Interviewer: What surface of the target does this antibody Fv cover?

Designer: The target is the Thiamine S protein from Methanofollis. The heavy chain lies along an exposed strand edge, while the light chain covers a neighboring nonpolar patch bordered by an acidic loop. All the structures and binding effects here come from computation, not measurement.

Interviewer: The target sequence is: MECTLHFPREGVTLTYTGAAGDTWETALLSLGVNPDTVIVFANGVPVPQDDEIKIDEAEIISTCSRG

The starting design is: VH: QVQLVQSGAEVKKPGASVKVSCKASGYTFTDYFMHWVRQAPGQGLEWMGYISPLTGKASYHQNFKDRVTMTRDTSISTAYMELSRLRSDDTAVYYCARDLLPGITTYIMAIWGQGTTVTVSS VL: DIVMSQSPSSLSASVGDRVTITCKSSQSLDFEVIGKNLLAWYQQKPGKSPKLLIYWASKLESGVPDRFSGSGSGTDFTLTISSLQPEDFATYYCQQTRDGSTFGQGTKLEIK

With residues numbered sequentially along each chain, what happens when heavy-chain Thr105 goes to Tyr and light-chain Phe31 to Trp?

Designer: The pair is computed to be strongly unfavorable. In CDR-H3, Thr105 hydrogen-bonds to the backbone of target Thr15 through both its backbone and its side chain. In CDR-L1, Phe31 rests against target Phe7, Glu10 and Val12. The mutant has no reliable bound structure. Both replacements are bulkier, but neither can be blamed alone.

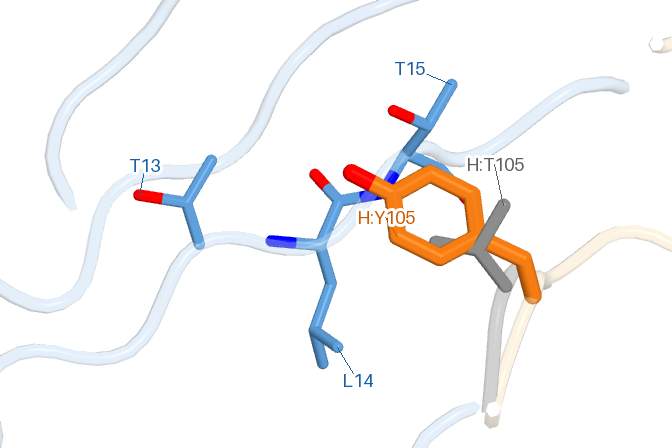
Heavy-chain Thr105 to Tyr, overlaid on the starting pose, with the old side chain gray, the new one orange, and target Thr13, Leu14 and Thr15 blue. Only one of the repeated predictions is pictured each time, with dashes for its possible hydrogen bonds; the discussion ignores those that don't recur across predictions.

Interviewer: What about heavy-chain Gly103 to His?

Designer: That is computed to be favorable, and it becomes the best design so far. Glycine offers only a backbone hydrogen bond to target Thr17. Histidine keeps it, adds another to the Thr17 backbone, and lies against target Tyr16 and Thr17, which probably reinforces the pairing of CDR-H3 with the strand. Elsewhere, heavy-chain Lys57 meets target Glu2, heavy-chain Ile104 trades target Ser30 for Tyr16, and light-chain Glu32 is no longer close to target Glu10.

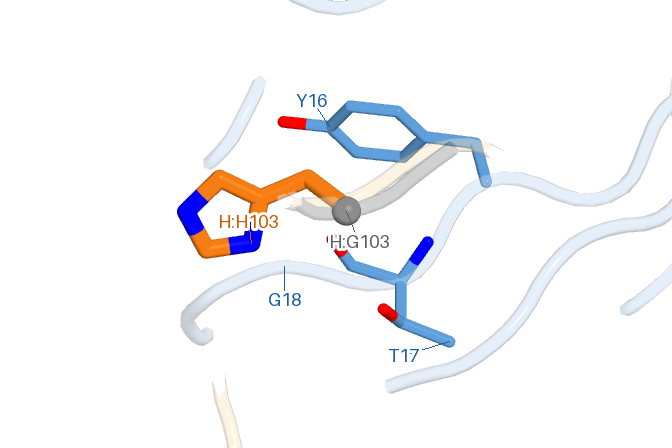
Heavy-chain Gly103 to His, with target Tyr16, Thr17 and Gly18.

Interviewer: With His103 in place, how does heavy-chain Thr55 to Asn fare?

Designer: It is computed to be unfavorable, so threonine stays. This CDR-H2 threonine both hydrogen-bonds to target Glu2 and nestles against it. Asparagine keeps only the hydrogen bond, suggesting that the fit of threonine's branched side chain matters too.

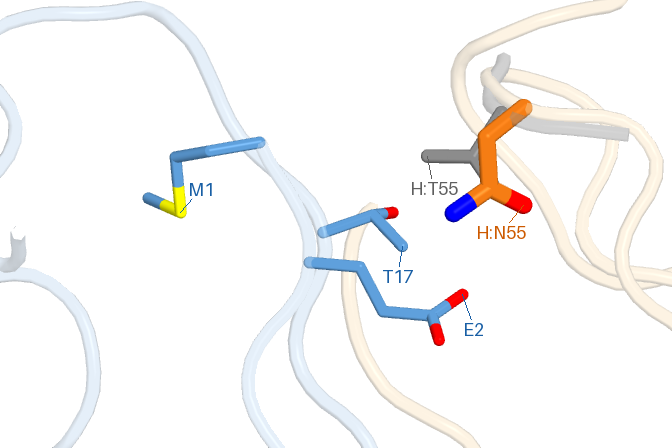
Heavy-chain Thr55 to Asn, beside target Met1, Glu2 and Thr17.

Interviewer: And light-chain Val33 to Lys?

Designer: Lysine there is computed to be highly unfavorable. The CDR-L1 valine sits against target Phe7, Glu10 and Val33, whereas the mutant cannot be placed with confidence. Despite the nearby glutamate, a long, charged side chain probably suits this largely nonpolar spot poorly.

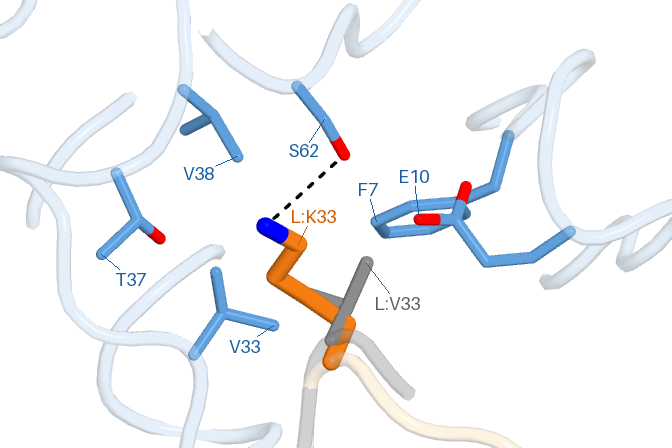
Light-chain Val33 to Lys, among target Phe7, Glu10, Val33 and their neighbors.

Interviewer: What does heavy-chain Thr105 to Leu do?

Designer: This substitution is computed to be very unfavorable. Threonine's two hydrogen bonds to target Thr15 give way to an uncertain binding arrangement. Leucine could in principle keep the backbone bond, so the missing hydroxyl or the extra bulk is the likely cause.

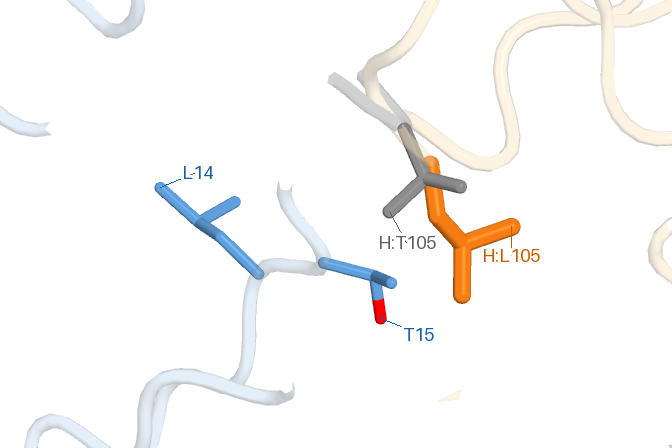
Heavy-chain Thr105 to Leu, with target Leu14 and Thr15.

Interviewer: How about heavy-chain Ser52 to Arg?

Designer: It is computed to be unfavorable by a wide margin. This CDR-H2 serine only grazes target Glu2 and Thr17. Arginine might seem a natural partner for the glutamate, but no dependable complex emerges, perhaps because there is room only for a small residue.

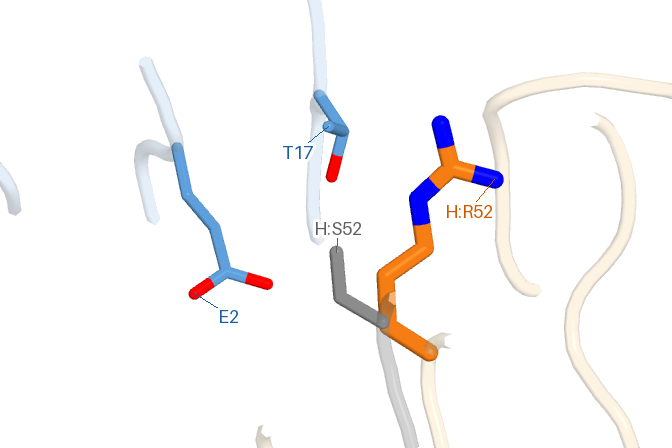
Heavy-chain Ser52 to Arg, near target Glu2 and Thr17.

Interviewer: Suppose heavy-chain Thr105 goes to Pro?

Designer: That mutant is computed to be strongly unfavorable, and its placement is unresolved. Proline has neither a backbone amide hydrogen nor a hydroxyl, so it presumably cannot reproduce threonine's bonds to target Thr15.

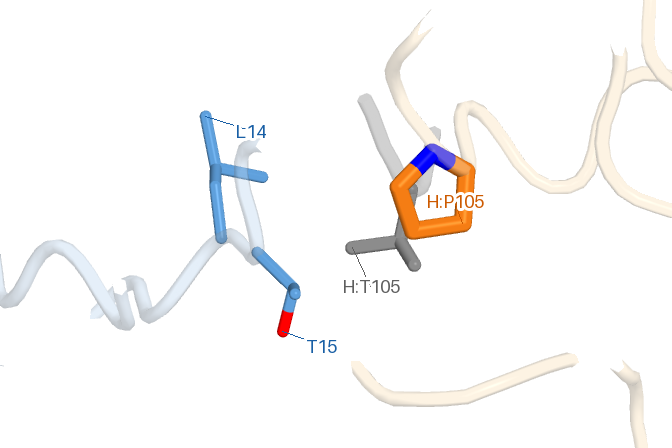
Heavy-chain Thr105 to Pro, beside target Leu14 and Thr15.

Interviewer: And heavy-chain Thr105 to Trp?

Designer: Tryptophan is also computed to be very unfavorable, with no trustworthy structure to inspect. Every replacement here removes the small side chain that holds a hydroxyl against the backbone of target Thr15, which is the simplest shared explanation.

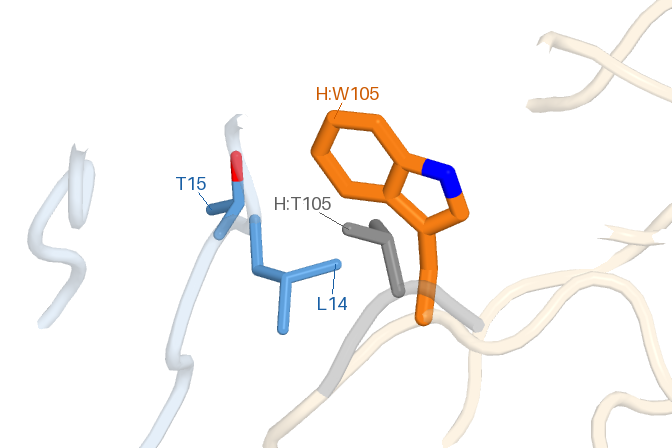
Heavy-chain Thr105 to Trp, facing target Leu14 and Thr15.

Interviewer: What comes of heavy-chain Ile104 to Val together with heavy-chain Tyr107 to Phe?

Designer: The combination is computed to be about neutral, and it is not carried forward. In CDR-H3, Ile104 contacts target Leu14, Tyr16 and Leu31, while the shorter valine reaches only Leu31. Position 107 just brushes target Thr13 with either ring. The contacts don't explain why the lost packing costs so little.

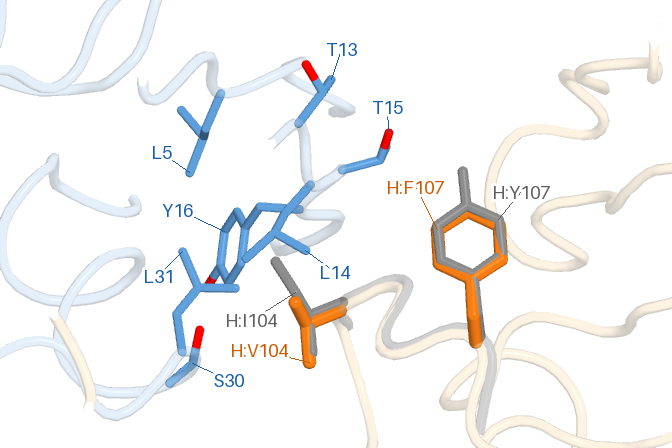
Heavy-chain Ile104 to Val and Tyr107 to Phe, with target residues including Thr13, Leu14, Tyr16 and Leu31.

Interviewer: How does light-chain Glu32 to Ser compare?

Designer: It is computed to be favorable and joins heavy-chain His103 in the best design so far. The CDR-L1 glutamate has no persistent target contact by this point, and serine only skims target Glu10. Removing a negative charge from the vicinity of that acidic residue may be what helps, even though light-chain Ile34 loses contact with target Gly32.

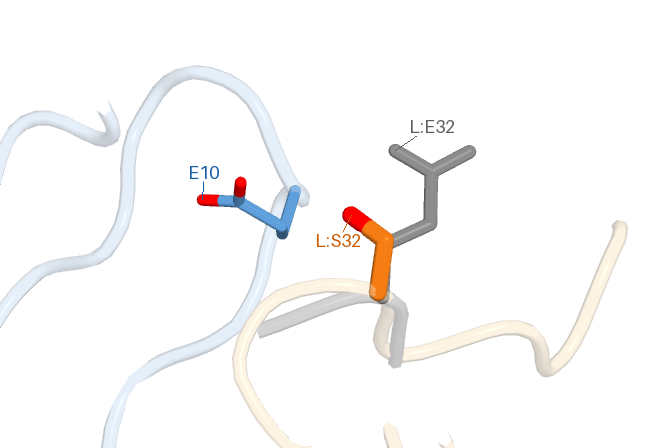
Light-chain Glu32 to Ser, with target Glu10.

Interviewer: What about light-chain Val33 to Phe?

Designer: The change is computed to be sharply unfavorable. Phenylalanine keeps valine's contacts with target Phe7, Glu10 and Val33, and extends to target Val38, Ile60, Ile61 and Ser62. The wider contact doesn't account for the result, though accommodating the ring may strain the fit.

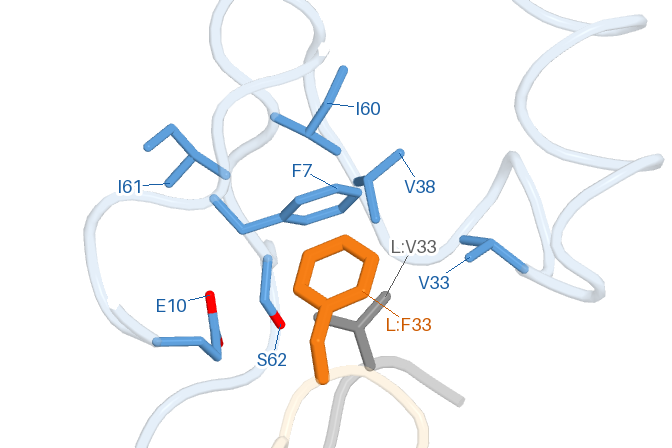
Light-chain Val33 to Phe, among target Phe7, Glu10, Val33, Val38, Ile60, Ile61 and Ser62.

Interviewer: And next door, light-chain Ile34 to Met?

Designer: Methionine is computed to be strongly unfavorable. Isoleucine presses against target Val33, whereas methionine makes only glancing contact with target Leu31 and Val33. A stiff, branched side chain seems to fill this spot better than a flexible one.

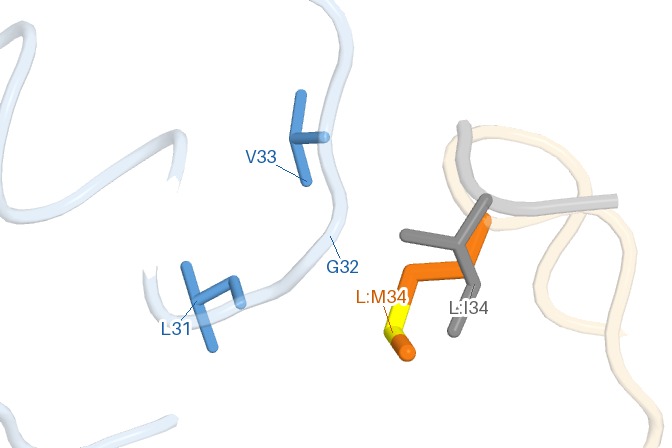
Light-chain Ile34 to Met, near target Leu31, Gly32 and Val33.

Interviewer: What follows from heavy-chain Phe33 to Ile?

Designer: This one is computed to be highly unfavorable. The CDR-H1 ring lies across target Thr15 and Thr17, but isoleucine scarcely reaches Thr17. Heavy-chain Tyr50 also loses its hydrogen bond to target Thr15, heavy-chain Lys57 leaves target Glu2, and heavy-chain Ile104 exchanges target Leu14 for Ser30. The ring appears both to cover the strand and to position its neighbors.

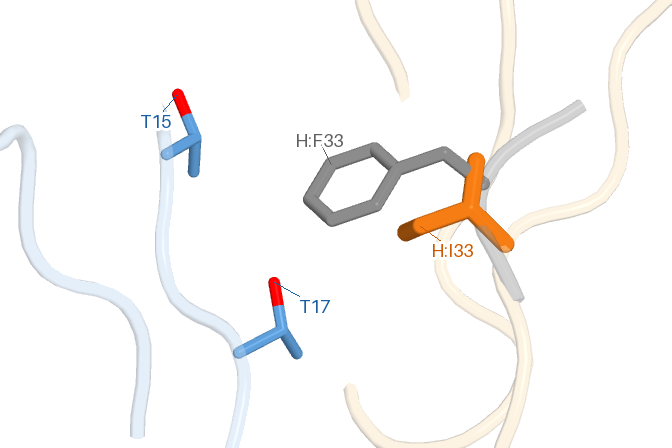
Heavy-chain Phe33 to Ile, with target Thr15 and Thr17.

Interviewer: How does light-chain Val33 to Pro turn out?

Designer: Proline is computed to be favorable, and it is kept. It touches target Phe7, Glu10 and Val33 just as valine does. Around it, light-chain Ser32 gains a hydrogen bond to target Glu10, and light-chain Ile34 adds contacts with target Leu31 and Gly32. Unlike lysine or phenylalanine, proline is compact, and its rigidity may hold CDR-L1 in a shape that fits.

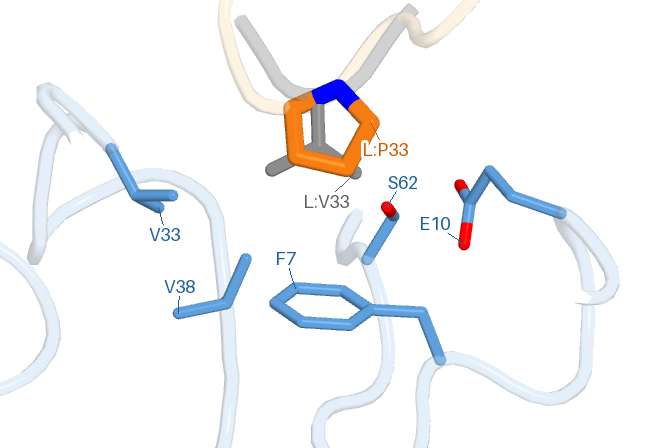
Light-chain Val33 to Pro, with target Phe7, Glu10, Val33, Val38 and Ser62.

Interviewer: What about heavy-chain Leu54 to Asn with light-chain Arg98 to His?

Designer: Together they are computed to be favorable against the best design so far, and both are retained. In CDR-H2, leucine leans on target Thr17 and Gly18, whereas asparagine hydrogen-bonds to Thr17 and the Gly18 backbone. In CDR-L3, histidine preserves arginine's hydrogen bond to the backbone of target Glu10 and also settles against target Gly11 and Val12. Heavy-chain Ser52 gains a hydrogen bond to target Glu2 as well. Either substitution, or both, could supply the benefit.

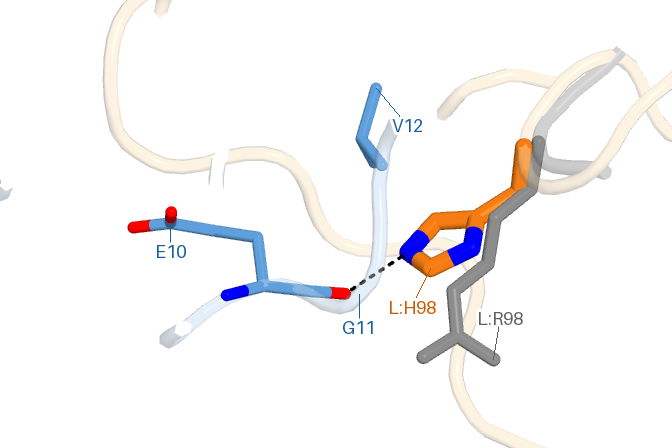
Light-chain Arg98 to His, beside target Glu10, Gly11 and Val12.

Interviewer: Which design is best overall?

Designer: The one carrying heavy-chain Asn54 and His103 with light-chain Ser32, Pro33 and His98. It is computed to be far more favorable than the start, with a confidently predicted interface.

Its sequence is: VH: QVQLVQSGAEVKKPGASVKVSCKASGYTFTDYFMHWVRQAPGQGLEWMGYISPNTGKASYHQNFKDRVTMTRDTSISTAYMELSRLRSDDTAVYYCARDLLPHITTYIMAIWGQGTTVTVSS VL: DIVMSQSPSSLSASVGDRVTITCKSSQSLDFSPIGKNLLAWYQQKPGKSPKLLIYWASKLESGVPDRFSGSGSGTDFTLTISSLQPEDFATYYCQQTHDGSTFGQGTKLEIK

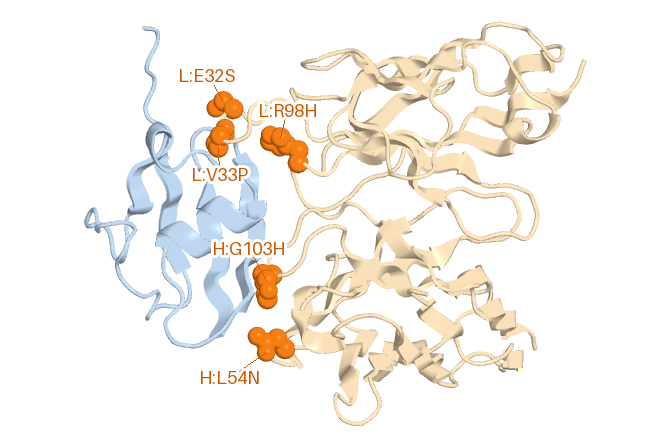
The whole final complex, with the target pale blue, the binder pale orange, and side chains that differ from the start as orange spheres.

Interviewer: So what does this target want from a binder?

Designer: Along the strand edge, the predictions favor backbone pairing reinforced by side-chain hydrogen bonds, from heavy-chain His103 to target Thr17 and from heavy-chain Thr105 to target Thr15. They favor an aromatic ring at heavy-chain 33 over those threonines, while the nonpolar residue at heavy-chain 104 seems to tolerate some shortening. Near target Glu2 and Thr17, they favor small polar residues: heavy-chain Ser52, Thr55 and possibly Asn54.

Around target Phe7 and Val33, the preferred design has light-chain Phe31, a compact Pro33 and a branched Ile34. Uncharged light-chain Ser32 meets target Glu10, as does light-chain His98, whose separate contribution is unknown.

The predictions argue against large side chains at heavy-chain 52 or light-chain 33, an acidic residue near target Glu10, and giving up heavy-chain Thr105 or Phe33. They favor a close fit over simply touching more of the target.